F17 is an aromatic residue on a helix of the target, the ribonuclease P protein component from Lactobacillales, and several side chains of the starting nanobody gather around it. From that helix the site runs across neighbouring strands to a basic edge. All structures and outcomes here come from computation, and none has been measured at the bench.

Target sequence: MKKSYRVKSEKDFQALFSKGKSYANRKFVIYRLAKEQPHYRLGLSVSKKLGNAVTRNLIKRRLRHIVMALDLKDCHHDIVIIARKGVEGLTYQEMKSNLIHVLKIADLL

Starting nanobody: QVQLVESGGALVQPGGSLRLSCAASGFSLSDSMVRWYRQAPGKEREWVAGMIVSDGITSYEDSVKGRFTISRDDARNTVYLQMNSLKPEDTAVYYCNVLNYEEYWGQGTQVTVSS

This is the structural model for those sequences.
Amino acid sequence: MKKSYRVKSEKDFQALFSKGKSYANRKFVIYRLAKEQPHYRLGLSVSKKLGNAVTRNLIKRRLRHIVMALDLKDCHHDIVIIARKGVEGLTYQEMKSNLIHVLKIADLL
Amino acid sequence: QVQLVESGGALVQPGGSLRLSCAASGFSLSDSMVRWYRQAPGKEREWVAGMIVSDGITSYEDSVKGRFTISRDDARNTVYLQMNSLKPEDTAVYYCNVLNYEEYWGQGTQVTVSS
């Protein structure tokens, strides 16, 4: 995923923290904030409680792949996805199904 | 039953320090966004600081940056706001806010900075 698609600046996090909306299911929490920008930006958060660095990086890689493949509509949001406890035990397809579900709740699909 | 309990508010002299606590029971903070707000008399509640607890990513309102630090203690399911170099303008009721599946507010803790 290109660096321009990642949430990075402190001002972006300030806006997300002060004005962002949350949506969740049992496996994921999504924070989103509409922005004046040409495309969406993605942040991923996977706690050390879910596994070692290898496991966390694998989860992050799978989540990025799923989001890229879903082709979010003309989305101009900053989006932060937090993996909840239990994600570390999911197969790829279970992870995809849960992420699709919460993205629909968040009105991003 | 879900509770957020703030503590640590006090009267302190200008230049002093305080540490506020926000302890959660009935749910885990680990997948939450925790935010601190404050409200001075006659003013609107304003955002002060926030943390995505799972990563420790933090952000601060400009007037407190460098003086306030948000941190966490996962074992105690608690988030802290360390407030240094306090000024009279920091006088307010400070509220903990937790955003995850639902939004939760604490009752607030009074911070007064006065000589």

Numbering runs sequentially along each chain, with no antibody scheme. At the start, binder M33, R35, W47, I52 and S59 surround target F17. CDR2 also reaches target F13, S45 and S47, CDR1 reaches target R84, and CDR3 lies by target S22 and A24. Each trial mutates the parent sequence, meaning the best design so far, and is compared with it.

Trial 1 combines S30→D in CDR1 with S54→A in CDR2. S30 only grazes target K49, while S54 hydrogen-bonds to target S45 and rests against S47. Predicted affinity rises, and both mutations enter the parent sequence. D30 forms a salt bridge with K49, and A54 keeps the S47 contact without the hydrogen bond. The new charge pair is a plausible source of the gain, though the two mutations cannot be separated here.

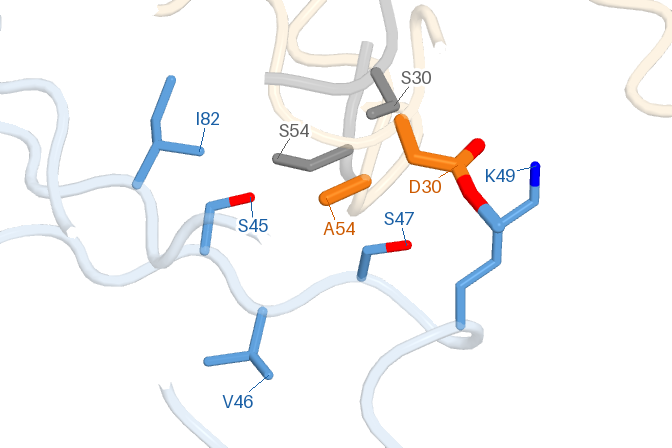
S30→D and S54→A beside target S45, S47 and K49, with old side chains gray, new ones orange and target residues blue. Throughout, dashed lines are the polar contacts of just the one model drawn; a bond that most other predictions lack is treated as absent in the text.

Trial 2 makes L99→F in CDR3, where the leucine lies against target S22 and Y31. The result is a rise in predicted affinity, so F99 is kept. The ring leaves Y31 and covers target S22, Y23, A24 and V29, while binder N100 gains a hydrogen bond to target R84. A broad, flat side chain probably fits this strand surface more fully.

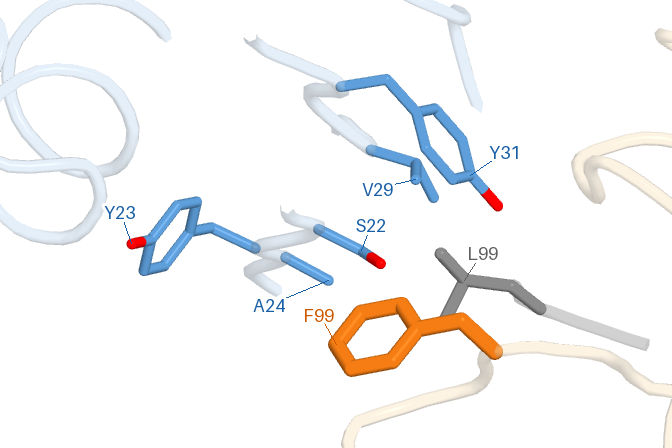
L99→F with target S22, Y23, A24, V29 and Y31.

Trial 3 brings G50→M and I52→R into CDR2. G50 has only a glancing contact with target F17, and I52 sits among target F13, F17 and I82. Predicted affinity falls sharply, and the parent sequence stands. The complex cannot be modelled with confidence, so there are no new contacts to read. Crowding near F17 or a charge in a hydrophobic patch could each be responsible.

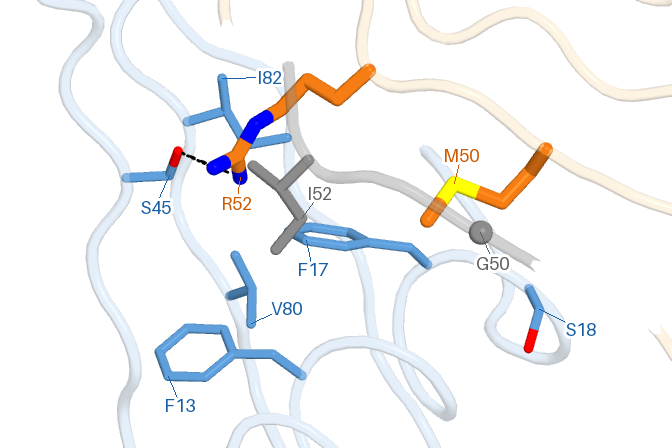
G50→M and I52→R near target F13, F17 and I82.

Trial 4 pairs M51→L in CDR2 with Y101→F in CDR3. M51 scarcely meets target F17; Y101 lies along target A24, N25, R26 and R84 and hydrogen-bonds to the backbone of N25 and R26. Predicted affinity is essentially unchanged, and neither mutation is adopted. L51 stays marginal, and F101 covers the same residues without the hydrogen bonds, suggesting that the hydroxyl adds little.

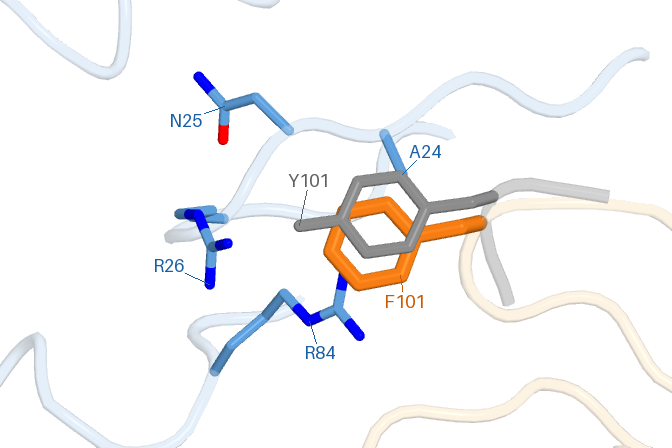
Y101→F against target A24, N25, R26 and R84.

Trial 5 tests N100→E, at the CDR3 asparagine that hydrogen-bonds to target R84. Predicted affinity holds level, and N100 stays. E100 makes a salt bridge with R84, but binder D31 loses its own and picks up a hydrogen bond to the backbone of target K85. One acid seems simply to replace another as the arginine's partner.

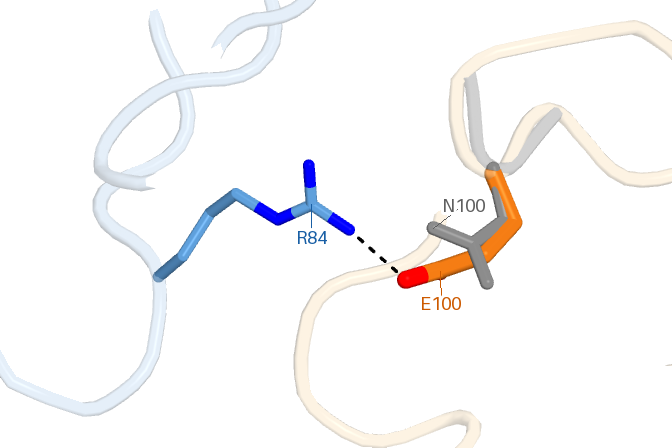
N100→E next to target R84.

Trial 6 is S59→Y in CDR2. The serine hydrogen-bonds to target E10 and the backbone of Q14, and touches F13 and F17. A large fall in predicted affinity follows. The tyrosine contacts the same helix residues but makes neither hydrogen bond, and binder I52, I57 and D62 each lose an interaction. The ring is probably too bulky for a position so close to the helix.

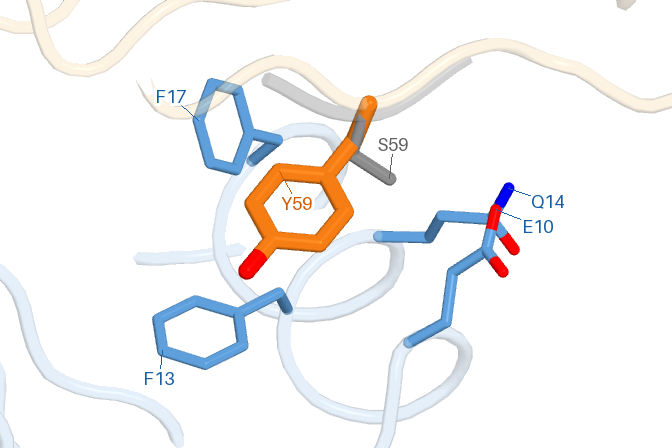
S59→Y with target E10, F13, Q14 and F17.

Trial 7 joins R35→Y in CDR1 to Y101→R. R35 leans on target F17 and hydrogen-bonds to its backbone, while Y101 spans target A24 to R26 and R84. Predicted affinity drops steeply, and no reliable bound arrangement emerges. Losing the arginine at F17 may hurt, as may placing a positive charge near target R26 and R84, but neither explanation can be checked against contacts.

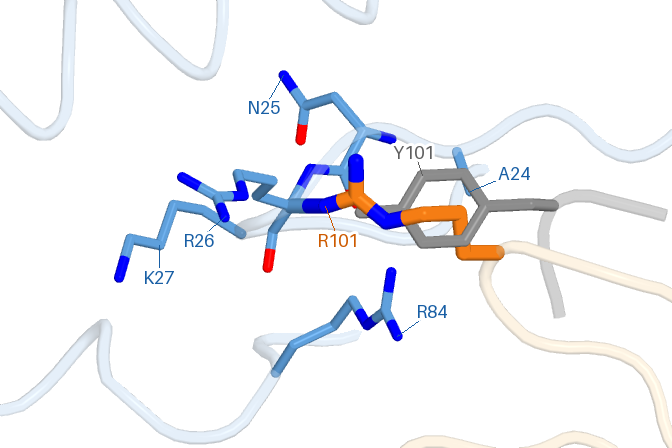
Y101→R near target A24, N25, R26, K27 and R84.

Trial 8 makes D31→N in CDR1, where the aspartate lies against target R84 and forms a salt bridge with it. Predicted affinity falls, so D31 remains. The asparagine still touches R84 but cannot pair with its charge, and binder I52 slips off target I82. Since the two side chains are nearly the same size, the missing charge is the likely cause.

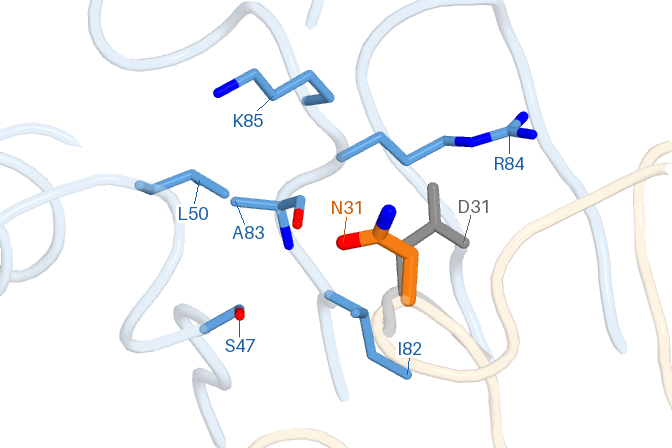
D31→N beside target I82, A83, R84 and K85.

Trial 9 introduces M33→I in CDR1 together with Y101→L. M33 contacts target L16, F17 and Y31, with a backbone hydrogen bond to Y31; Y101 still covers target A24 to R26 and R84. Predicted affinity rises, and both mutations are carried forward. I33 touches target F17, V29, Y31 and I82, whereas L101 keeps only A24 and N25, and binder N100 loses its bond to R84. The branched isoleucine may fill the hydrophobic space between helix and strands better, though this trial does not isolate it.

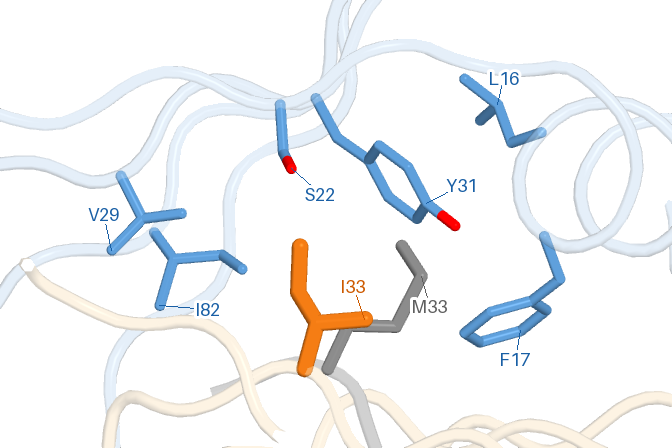
M33→I among target L16, F17, V29, Y31 and I82.

Trial 10 applies two reversions, I33→M and A54→S. I33 contacts target F17, V29, Y31 and I82, and A54 rests on target S47. Predicted affinity falls below that of the parent sequence. M33 regains its backbone bond to Y31 and S54 its bond to target S45, but the methionine misses V29 and I82. The recovered hydrogen bonds apparently do not make up for the change in packing.

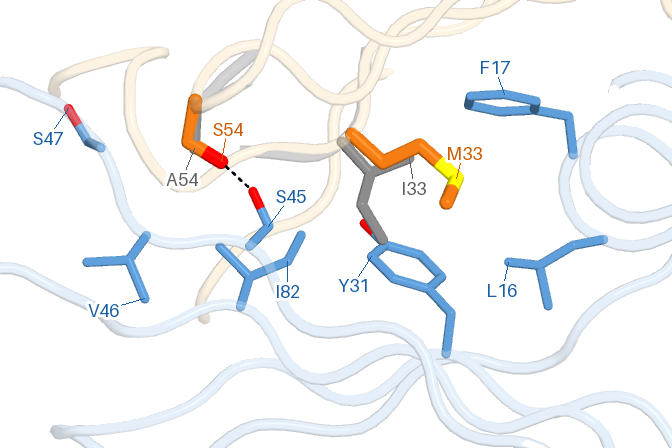
I33→M and A54→S with target F17, Y31, S45, S47 and I82.

Trial 11 couples D30→A with L101→P. In the parent sequence D30 hydrogen-bonds to target S47 and touches K49, and L101 lies on target A24 and N25. The fall in predicted affinity is large. A30 keeps only the K49 contact, P101 shifts to target R84, and binder D31 loses its salt bridge. Removing an acid from the basic edge and constraining the CDR3 backbone with proline could both contribute.

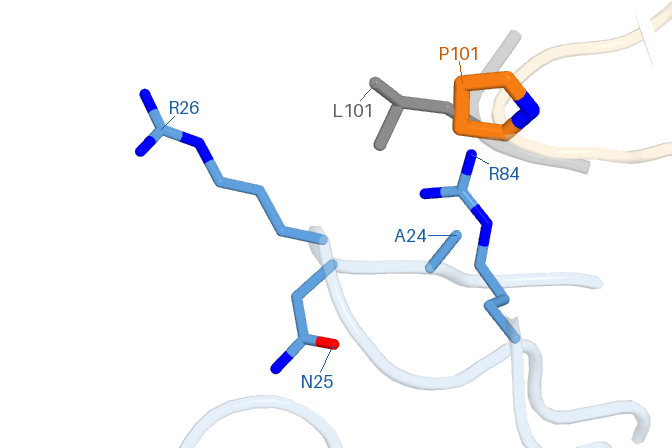
L101→P near target A24, N25, R26 and R84.

Trial 12 changes CDR2 with I52→F and I57→R. Both isoleucines touch target F13, and I52 also meets F17 and I82. Predicted affinity stays about where it was, and the parent sequence is retained. F52 extends to target Y31 and V80, and R57 still lies on F13. Binder D30 loses its hydrogen bond and D31 trades its salt bridge for a bond to the target K85 backbone, which may offset the wider packing.

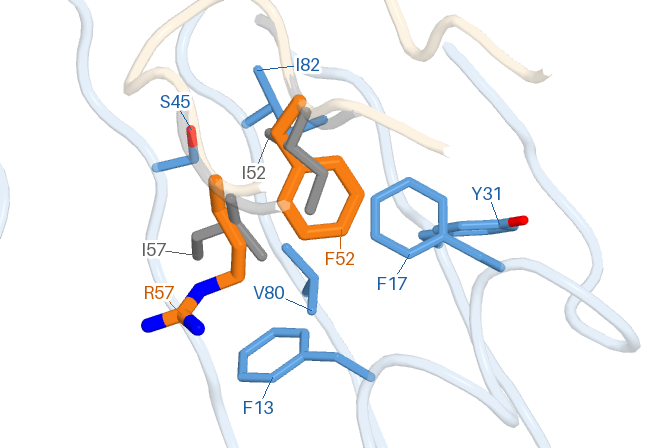
I52→F and I57→R with target F13, F17, Y31, V80 and I82.

Trial 13 tests I33→G, at the side chain seated among target F17, V29, Y31 and I82. Predicted affinity falls a long way. Glycine offers only a backbone hydrogen bond to Y31, and binder S59 and L101 lose contacts too. This single mutation points to hydrophobic filling at position 33 as a main support of the interface.

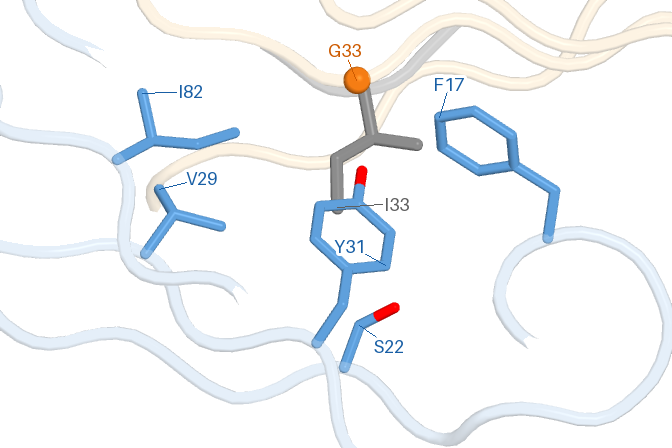
I33→G amid target F17, V29, Y31 and I82.

Trial 14 combines I52→T and A54→M. I52 contacts target F13, F17 and I82, and A54 contacts target S47. Together they send predicted affinity sharply down. T52 reaches only F17, and M54 finds no new partner despite its length. A smaller, more polar residue probably leaves the hydrophobic patch poorly covered, although the methionine may share the blame.

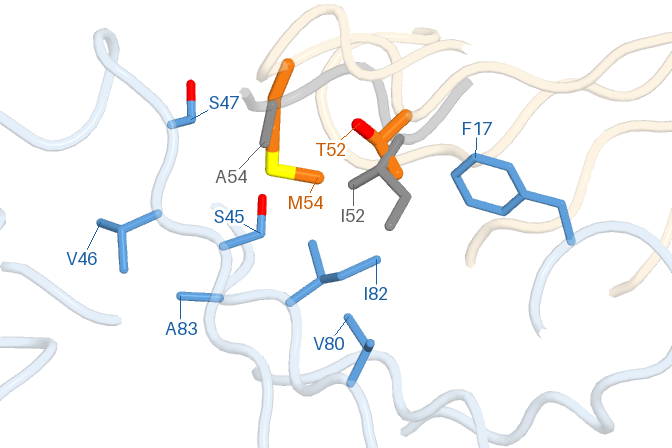
I52→T and A54→M near target F17, S45, S47 and I82.

Trial 15 makes A54→T alone, replacing the methyl group that rests on target S47. Here predicted affinity falls. T54 adds a hydrogen bond to target S45 and a contact with I82, and binder D62 gains a salt bridge to target K11. However, binder D30 loses its bond to S47, and binder R72 comes close to the like charge of target K49. The larger residue may nudge the neighbouring loops into a less favorable position.

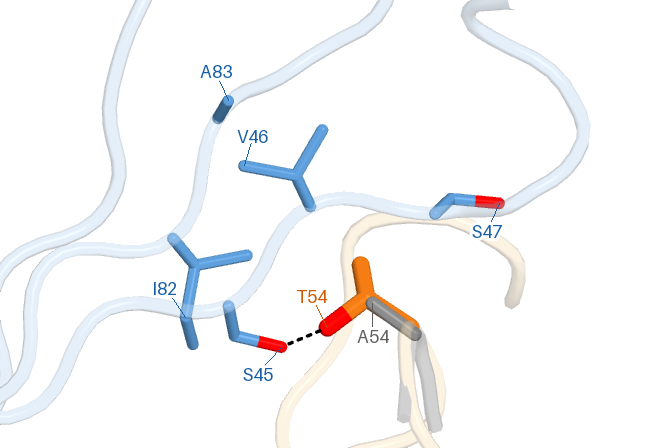
A54→T beside target S45, S47 and I82.

Trial 16 pairs R35→K with A54→I. R35 lies on target F17 and hydrogen-bonds to its backbone and to target Y31; A54 touches target S47. Predicted affinity declines. K35 preserves the arginine's interactions and I54 adds target S45 and I82, while binder I33 loses target V29. The contacts give no clear explanation for the fall.

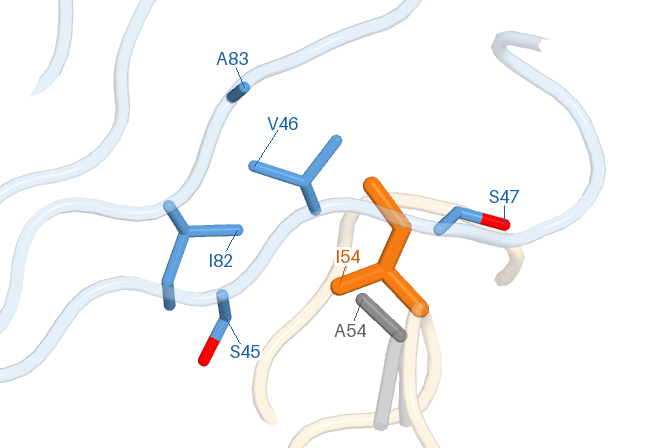
A54→I with target S45, S47 and I82.

Trial 17 tries R35→Y with I57→V. R35 bonds to target Y31 and the backbone of F17, and I57 sits on target F13. Predicted affinity falls heavily. Y35 lies against F17 and Y31 and keeps the Y31 hydrogen bond, but the bond to the F17 backbone is gone; V57 still touches F13. That lost bond, or the bulk of the ring, is a likelier cause than the valine, though neither mutation is tested alone.

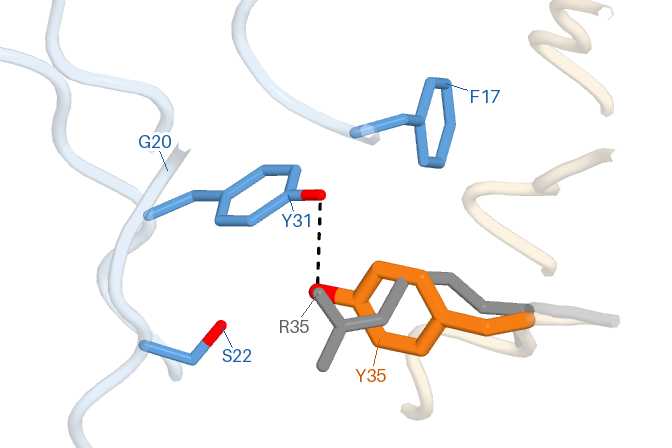
R35→Y near target F17, G20, S22 and Y31.

Trial 18 sets I33→M alongside L101→E. I33 meets target F17, V29, Y31 and I82, and L101 covers target A24 and N25. The pair lowers predicted affinity. M33 exchanges V29 and I82 for target L16, and E101 leaves the strand to form a salt bridge with target R84. The added charge pair seems insufficient to repay the packing lost at both positions.

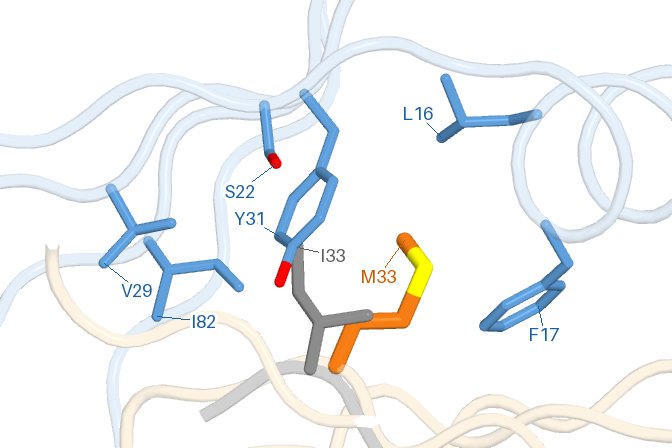
I33→M among target L16, F17, V29, Y31 and I82.

Trial 19 combines I33→L with S59→Y. I33 sits against target F17, V29, Y31 and I82, while S59 hugs the target helix, bonding to E10 and the Q14 backbone. Predicted affinity falls steeply, and the nanobody has no dependable modelled placement. S59→Y caused a large fall by itself in trial 6, so little can be concluded about leucine at 33.

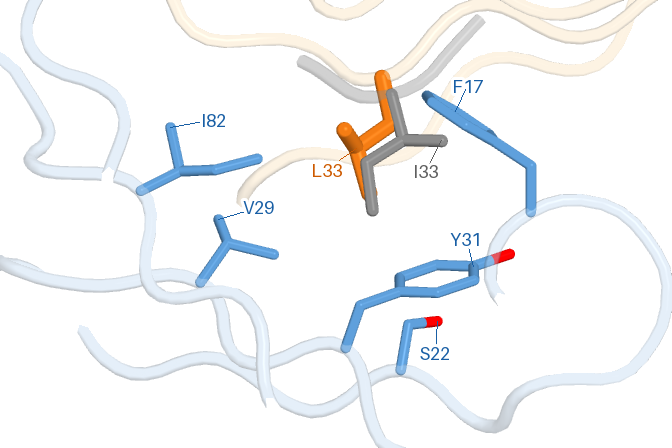
I33→L with target F17, V29, Y31 and I82.

The best design overall is the parent sequence established in trial 9, carrying S30→D, M33→I, S54→A, L99→F and Y101→L. Its predicted affinity is far above that of the start, and its interface is modelled with confidence.

Final sequence: QVQLVESGGALVQPGGSLRLSCAASGFSLDDSIVRWYRQAPGKEREWVAGMIVADGITSYEDSVKGRFTISRDDARNTVYLQMNSLKPEDTAVYYCNVFNLEEYWGQGTQVTVSS

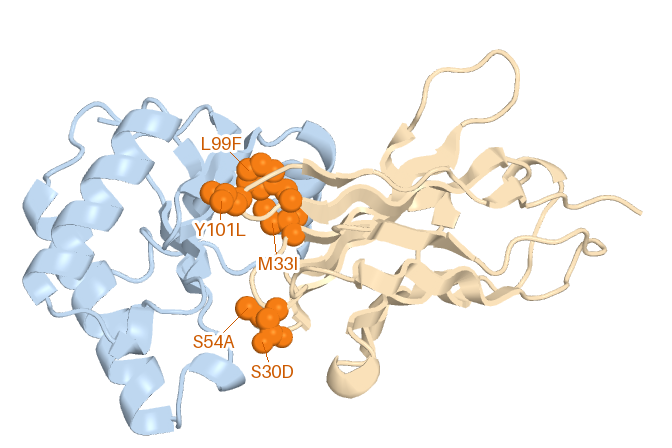
The final complex, with the target pale blue, the binder pale orange and side chains that differ from the start as orange spheres.

The predictions favor a binder that fills the hydrophobic surface formed by target F13, F17, V29, Y31 and I82. That means isoleucine at binder position 33 and a substantial nonpolar residue at 52, either isoleucine or perhaps phenylalanine. An aromatic ring at 99 suits the strand from target S22 to A24. Leucine, tyrosine and phenylalanine all appear acceptable at 101, where hydrogen bonds seem dispensable.

Around this core, the predictions favor a small polar serine at 59 against the target helix, arginine at 35 to reach the F17 backbone, and alanine at 54. Aspartates at binder 30 and 31 complement the edge formed by target S47, K49 and R84, with the more direct evidence for D31.

The changes most clearly disfavored are tyrosine at 59, glycine at 33, threonine at 54 and neutralizing D31. On the weaker evidence of paired mutations, the predictions also argue against tyrosine at 35, polar or charged residues at 52, still larger residues at 54, and proline or a charge at 101. Across these trials, an extra hydrogen bond or salt bridge does little for predicted affinity when it displaces existing contacts.